Student: The target is the bacterial UPF0235 protein EDM80_04685: MSRLEIKPTRDGLSLRLRVLPKGSHDRVSGPYGGALKVSVRAAPERGKATEAVVKLLAEVLGVPRKDVEVVSGLTSQDKVVVIRGRHGSAADLERVLLAECGEPVGSPWSGTLRCRG

The starting nanobody, numbered sequentially along its chain, is: EVQLVESGGGLVRAGGSLRLSCAASLRTSDFIINRMGWFRQDPGKEREFVAAIGWLGGNTSYPDSVKGRFTISKDNARNAVYLQMNNLKPEDTAVYYCAVRVVDRENDRGYFYWGQGTQVTVSS

A model of the two together, with the target as the first chain:
Amino acid sequence: MSRLEIKPTRDGLSLRLRVLPKGSHDRVSGPYGGALKVSVRAAPERGKATEAVVKLLAEVLGVPRKDVEVVSGLTSQDKVVVIRGRHGSAADLERVLLAECGEPVGSPWSGTLRCRG
Amino acid sequence: EVQLVESGGGLVRAGGSLRLSCAASLRTSDFIINRMGWFRQDPGKEREFVAAIGWLGGNTSYPDSVKGRFTISKDNARNAVYLQMNNLKPEDTAVYYCAVRVVDRENDRGYFYWGQGTQVTVSS
């Protein structure tokens, strides 16, 4: 059973986010009522948190930043993001996002992306 | 599980170029490759990130120390990644390790695998 609501759109896949600004790290925190909870170090003002979220998701998914677009909630903690293009199935994207939270000890990328502090 | 085979290392004069290759051998189709990349390590020092490429969309990442000189690329059909290293300097001398992050479709867990390393030596 899917833990994230990842839905097809005309141009890709959409994903709801719950964004916590001013955190200790930029990281994916896990599912939250069908949305993906993320934290970012950036302050919420002037679109800084939105920019950090776009950068984080692009890095986690391994997709170009231009393919990650916030389409709703630009000034809100509750955002909708579209991942444009053919970058895999909804199930594969979900697995990649949620596996970031379960990163094994000794990961070579542990200092780059973190799911927990 | 996953086996990584690196090649392309060697001895080169400063200013020269080398191209590293790494192929991932996956046991079954149960794994999704998420990222592949390269790290390097001098004896007695910490392992340093060199380059990474996202497997699904091709997003690349480099530290400042190699930007403009090193280029990572991939061949999804061969599960292979390549590192083109240009304008090499003596400080680029290190053992270069290929690394891969995979996700298991059955349990959504991520795993990392290292290659054995290939020596790159840049002489003055």

Tutor: All structures and outcomes here are computed, with each edit judged by a predicted interface score rather than by measurement.

Student: What does L56D+G58N+F112R do?

Tutor: It scores below the start, which remains the working design. Neither has a reliable pose, so contacts cannot explain these CDR2 and CDR3 edits.

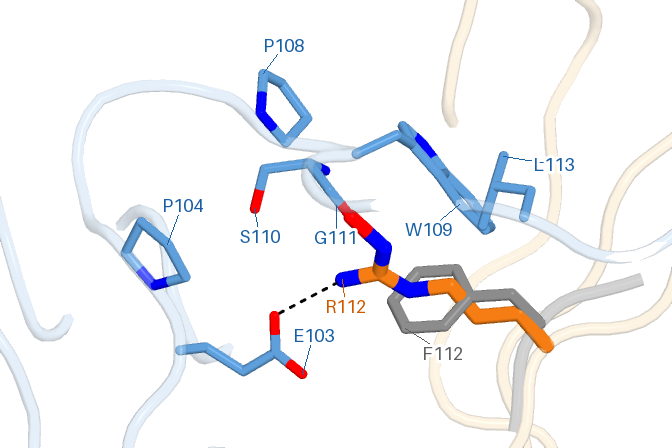
F112R near target P108, W109 and L113, with old side chains gray, new ones orange and target residues blue. The close-ups each come from a single predicted structure, whose polar contacts are dashed; some don't hold up in repeat predictions, and the text doesn't count them.

Student: And V103R+R105Y, in CDR3?

Tutor: The modelled interface deteriorates. The arginine effectively moves two places along the loop, but the nanobody's placement remains uncertain.

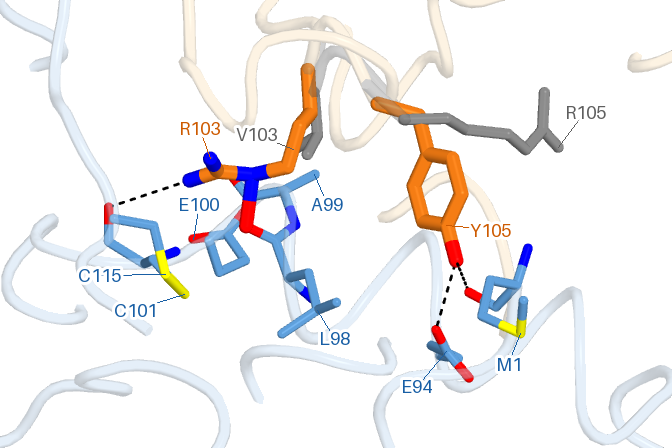
V103R+R105Y near target L98, A99 and E100, with the old binder laid onto the new pose.

Student: What about L56G+N59T+G110S?

Tutor: It is inferior by the score. CDR2 loses a hydrophobic side chain and CDR3 a flexible glycine, but there is still no dependable pose to interpret.

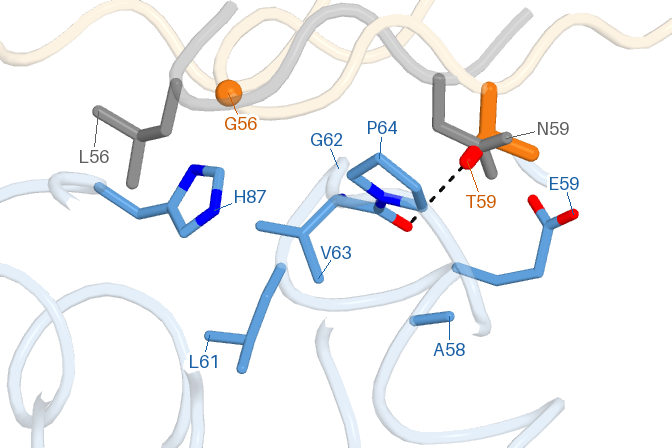
L56G and N59T near target L61, G62 and H87.

Student: What does F112L do alone?

Tutor: The modelled interface improves, and this becomes the working design. A credible pose appears, with CDR3's L112 against target W109 and a backbone hydrogen bond to target R114. Leucine may fit beside that tryptophan more easily than the larger, rigid phenylalanine.

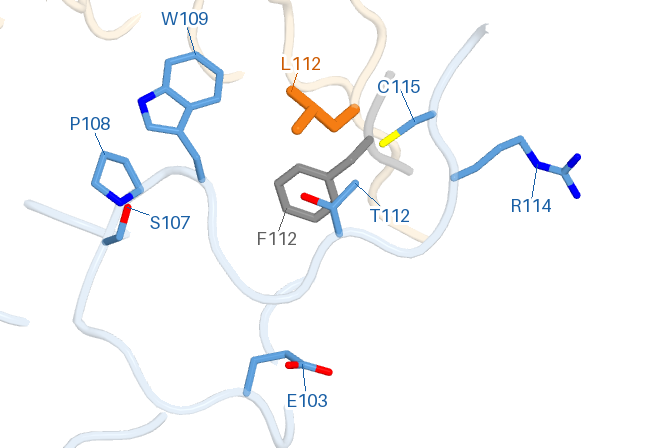
F112L near target W109 and R114.

Student: How does I32W+L56V fare?

Tutor: It scores far below the working design, and the pose becomes uncertain again. In CDR1, I32 lay against target D92 and R95, while CDR2's L56 met target H87. Tryptophan may be too bulky or valine too short; the pair cannot tell us which.

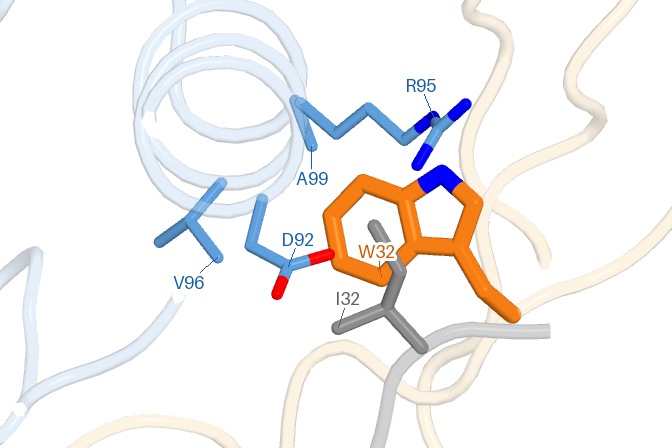
I32W near target D92 and R95.

Student: What happens with G54Q+V103I+G110P?

Tutor: It is superior by the score, and all three edits carry forward. In CDR2, G54 only grazed target G62; Q54 rests on it and hydrogen-bonds to the target backbone at E59 and V60, a job binder N34 and R35 give up. I103 keeps valine's contacts with target R95, V96 and A99. P110 settles on target T112, where glycine only brushed target A99 and L113. Binder G57 also gains a backbone bond to target L61. Glutamine's reach plausibly helps, but no edit is tested alone.

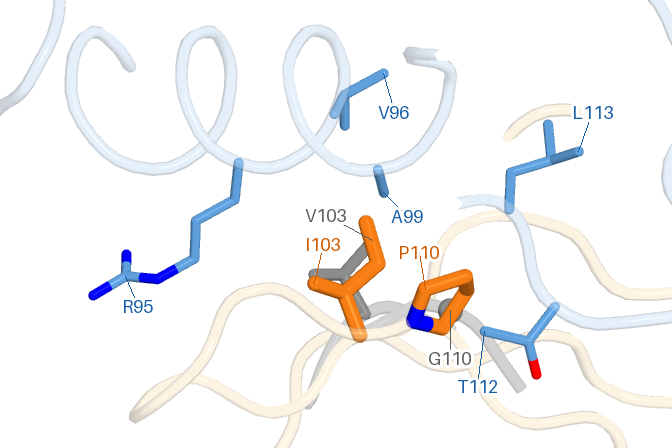
V103I and G110P near target R95, V96, A99 and T112.

Student: And R101K+R109S+P110M, all in CDR3?

Tutor: The score is essentially unchanged, so the working design stays. K101 still touches target W109, but trades arginine's salt bridge with target E100 and bonds to the target backbone at A99 and P108 for a backbone contact at S110. S109 removes a positive charge near target R114, and M110 shifts from target T112 to A99 and E100. Losses and gains may cancel.

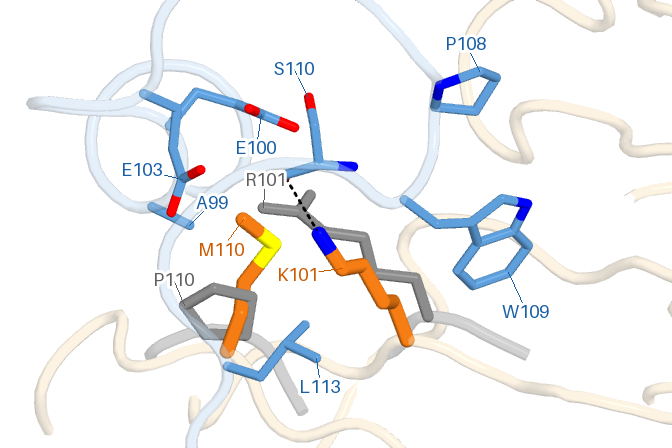
R101K and P110M near target A99, E100 and W109.

Student: What comes of L56Y+D108S?

Tutor: The modelled interface improves greatly, giving a new working design. L56 touched target L61 and L93; Y56 keeps both and adds V63, H87, G88, D92 and V96. CDR3's S108 gives up aspartate's salt bridge with target R95 and rests on target L98. A broad aromatic ring filling a largely hydrophobic patch is the likely benefit, though serine may contribute.

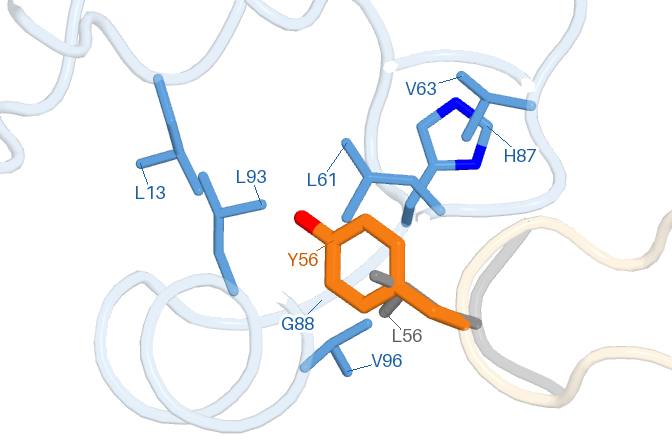
L56Y among target L61, V63, H87, L93 and V96.

Student: What about Y56S+Y113F?

Tutor: It is far inferior by the score. S56 hydrogen-bonds to the target backbone at L61 and G62, but the ring's packing vanishes and binder residues 57 to 59 lose or exchange their backbone bonds. In CDR3, F113 moves from target C115 to R116. Binder R105 gains a salt bridge with target D92, yet new polar contacts apparently cannot replace the lost packing.

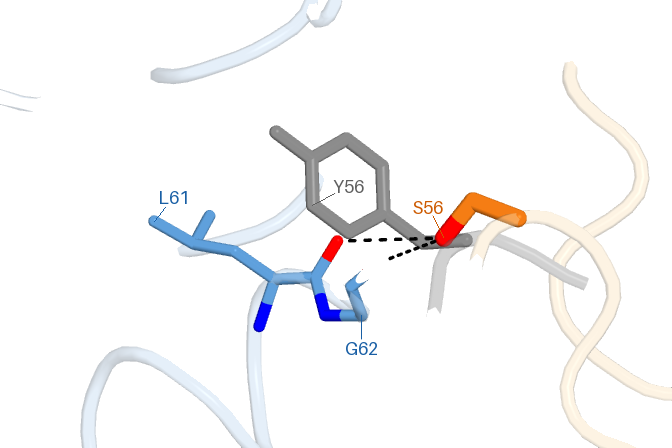
Y56S near target L61 and G62, with the old binder laid onto the new pose.

Student: And I32L+Y56R+Y111D?

Tutor: The modelled interface deteriorates sharply. R56 touches target H87 and V96 and bonds to the target backbone at L61 and H87, but covers much less than tyrosine. L32 keeps target D92 while losing R95, and CDR3's D111 loses tyrosine's contact with target C115. A charge may suit the greasy patch around binder position 56 poorly, though all three edits shed packing.

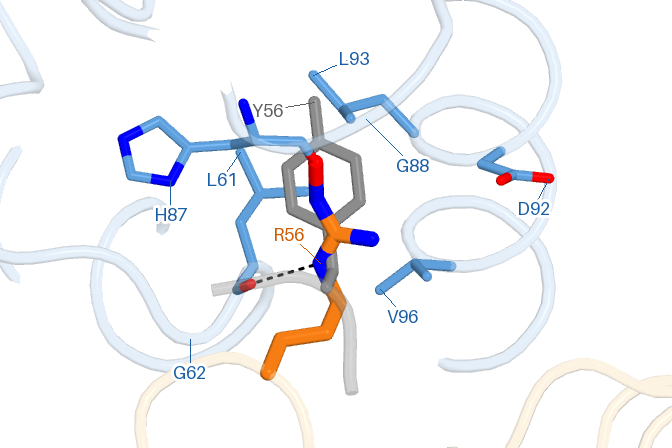
Y56R near target L61, H87 and V96.

Student: How about S108L+Y111K?

Tutor: That scores far below the working design. L108 adds target R95 to serine's contact with L98, but K111 makes no lasting contact where tyrosine met target C115. Binder I32 also leaves target D92, and binder P110 leaves target A99. Losing the ring may be the cost, or leucine may nudge the loop out of place.

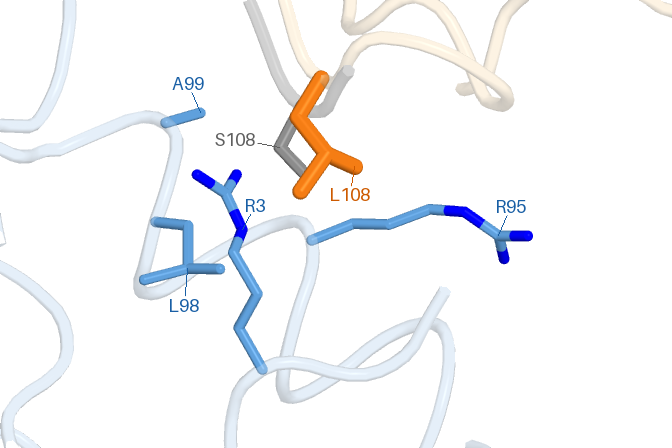
S108L near target R95 and L98.

Student: What does Y56H+G57Y do?

Tutor: By the score it is much inferior, with no trustworthy pose. Y56's packing and G57's backbone bond to target L61 can no longer be placed. Histidine is smaller and more polar than tyrosine, and the loop may need glycine's flexibility at 57.

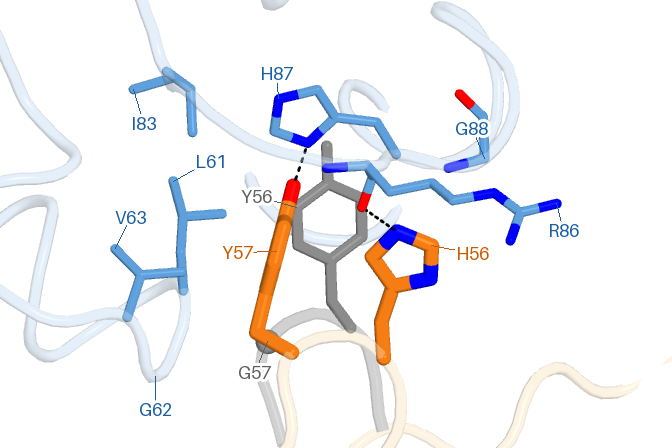
Y56H+G57Y near target L61, G62 and H87.

Student: And R101G by itself?

Tutor: The modelled interface deteriorates greatly. In the working design, R101 forms salt bridges with target E100 and E103 and bonds to the backbone of target A99; glycine merely grazes target W109. Binder I32 and Q54 also lose contacts, with target D92 and E59 respectively. This single edit shows that the position matters to the prediction. Since lysine was tolerated earlier alongside other edits, a long, positive side chain may be the requirement.

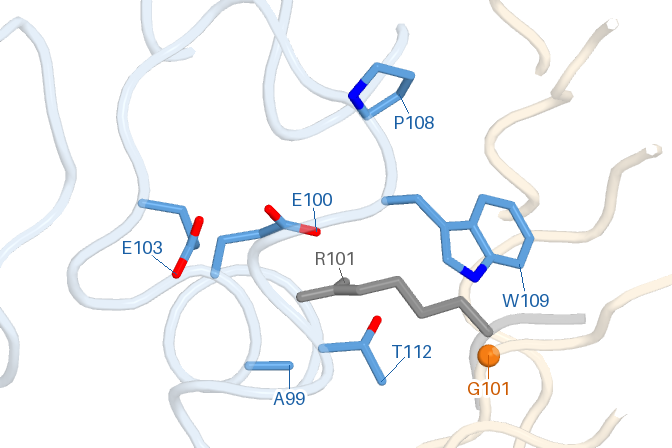
R101G near target A99, E100, E103 and W109.

Student: What about I32P+G37V+I103R?

Tutor: It lands far below the working design, and the pose shifts. P32 leaves target D92 and R95 for A99. R103 abandons isoleucine's seat on target R95, V96 and A99, touching C101 and the backbone of L98 instead. In CDR1, V37 presses on target W109, which glycine hardly reached, but binder R35 and A52 lose that tryptophan. Binder N34's new contacts with target A99 and E100 apparently do not compensate, and the shift makes blame hard to assign.

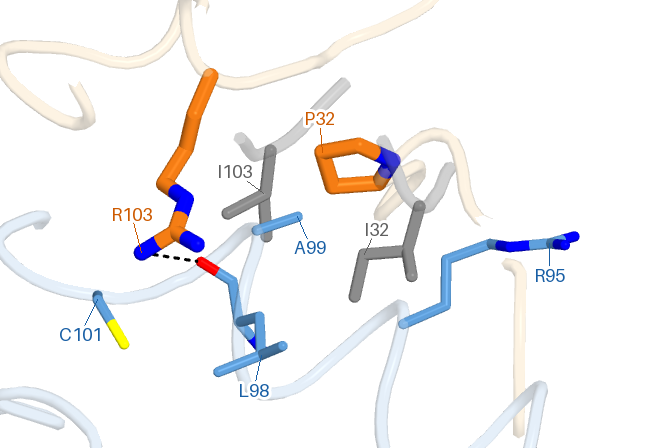
I32P and I103R near target R95, L98, A99 and C101, with the old binder laid onto the new pose.

Student: And Y56M+G58L+R105T?

Tutor: It is far inferior by the score. M56 keeps target L61, D92, L93 and V96 but misses V63, H87 and G88. L58 preserves glycine's backbone bond to target G62, although binder G57 loses its bond to target L61. T105 keeps the packing and hydrogen bond with target R95 while removing a like charge beside it. The reduced coverage at 56 is a plausible cause, suggesting that hydrophobicity alone is not enough.

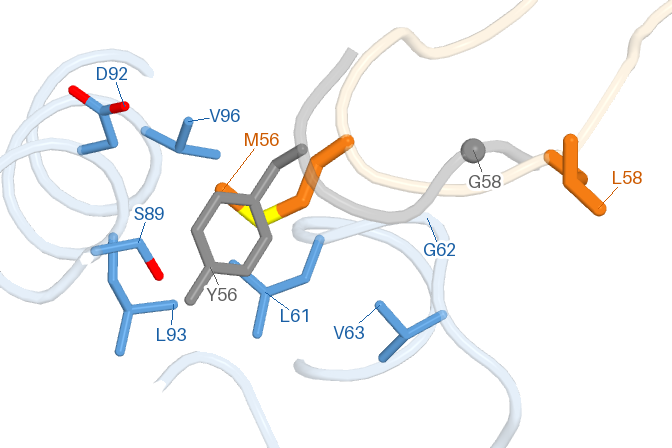
Y56M and G58L near target L61, G62, L93 and V96.

Student: Which design is best overall?

Tutor: The one carrying G54Q+L56Y+V103I+D108S+G110P+F112L. It scores far above the start and has a confidently predicted interface: EVQLVESGGGLVRAGGSLRLSCAASLRTSDFIINRMGWFRQDPGKEREFVAAIQWYGGNTSYPDSVKGRFTISKDNARNAVYLQMNNLKPEDTAVYYCAVRVIDRENSRPYLYWGQGTQVTVSS

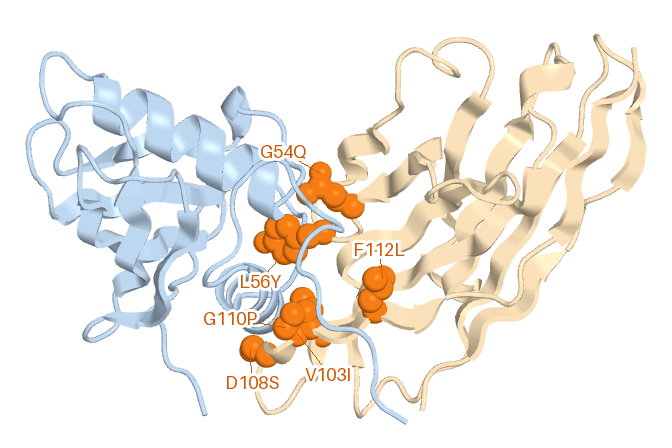
The final complex, with the target pale blue, the binder pale orange and side chains that differ from the start as orange spheres.

Student: So what does this target want from a binder?

Tutor: The predictions favor a broad aromatic side chain at binder 56, with tyrosine covering the patch around target L61, V63, H87, L93 and V96. Beside it, Q54 and the backbone of G57, G58 and N59 hydrogen-bond to the target backbone from E59 to G62.

They also favor a long, positive residue at binder 101 facing target E100 and E103, and aliphatic residues at binder 32 and 103 against the target helix bearing R95. Target W109 is cradled by binder L112, R35, A52, A99 and framework F39 and F49, while binder Y111 and Y113 cover target C115.

The predictions argue against stripping the side chain from 101. They also disfavor small, charged or flexible replacements for Y56, charges at 103 or 111, and tryptophan or proline at 32, although those edits only appear in combination with others.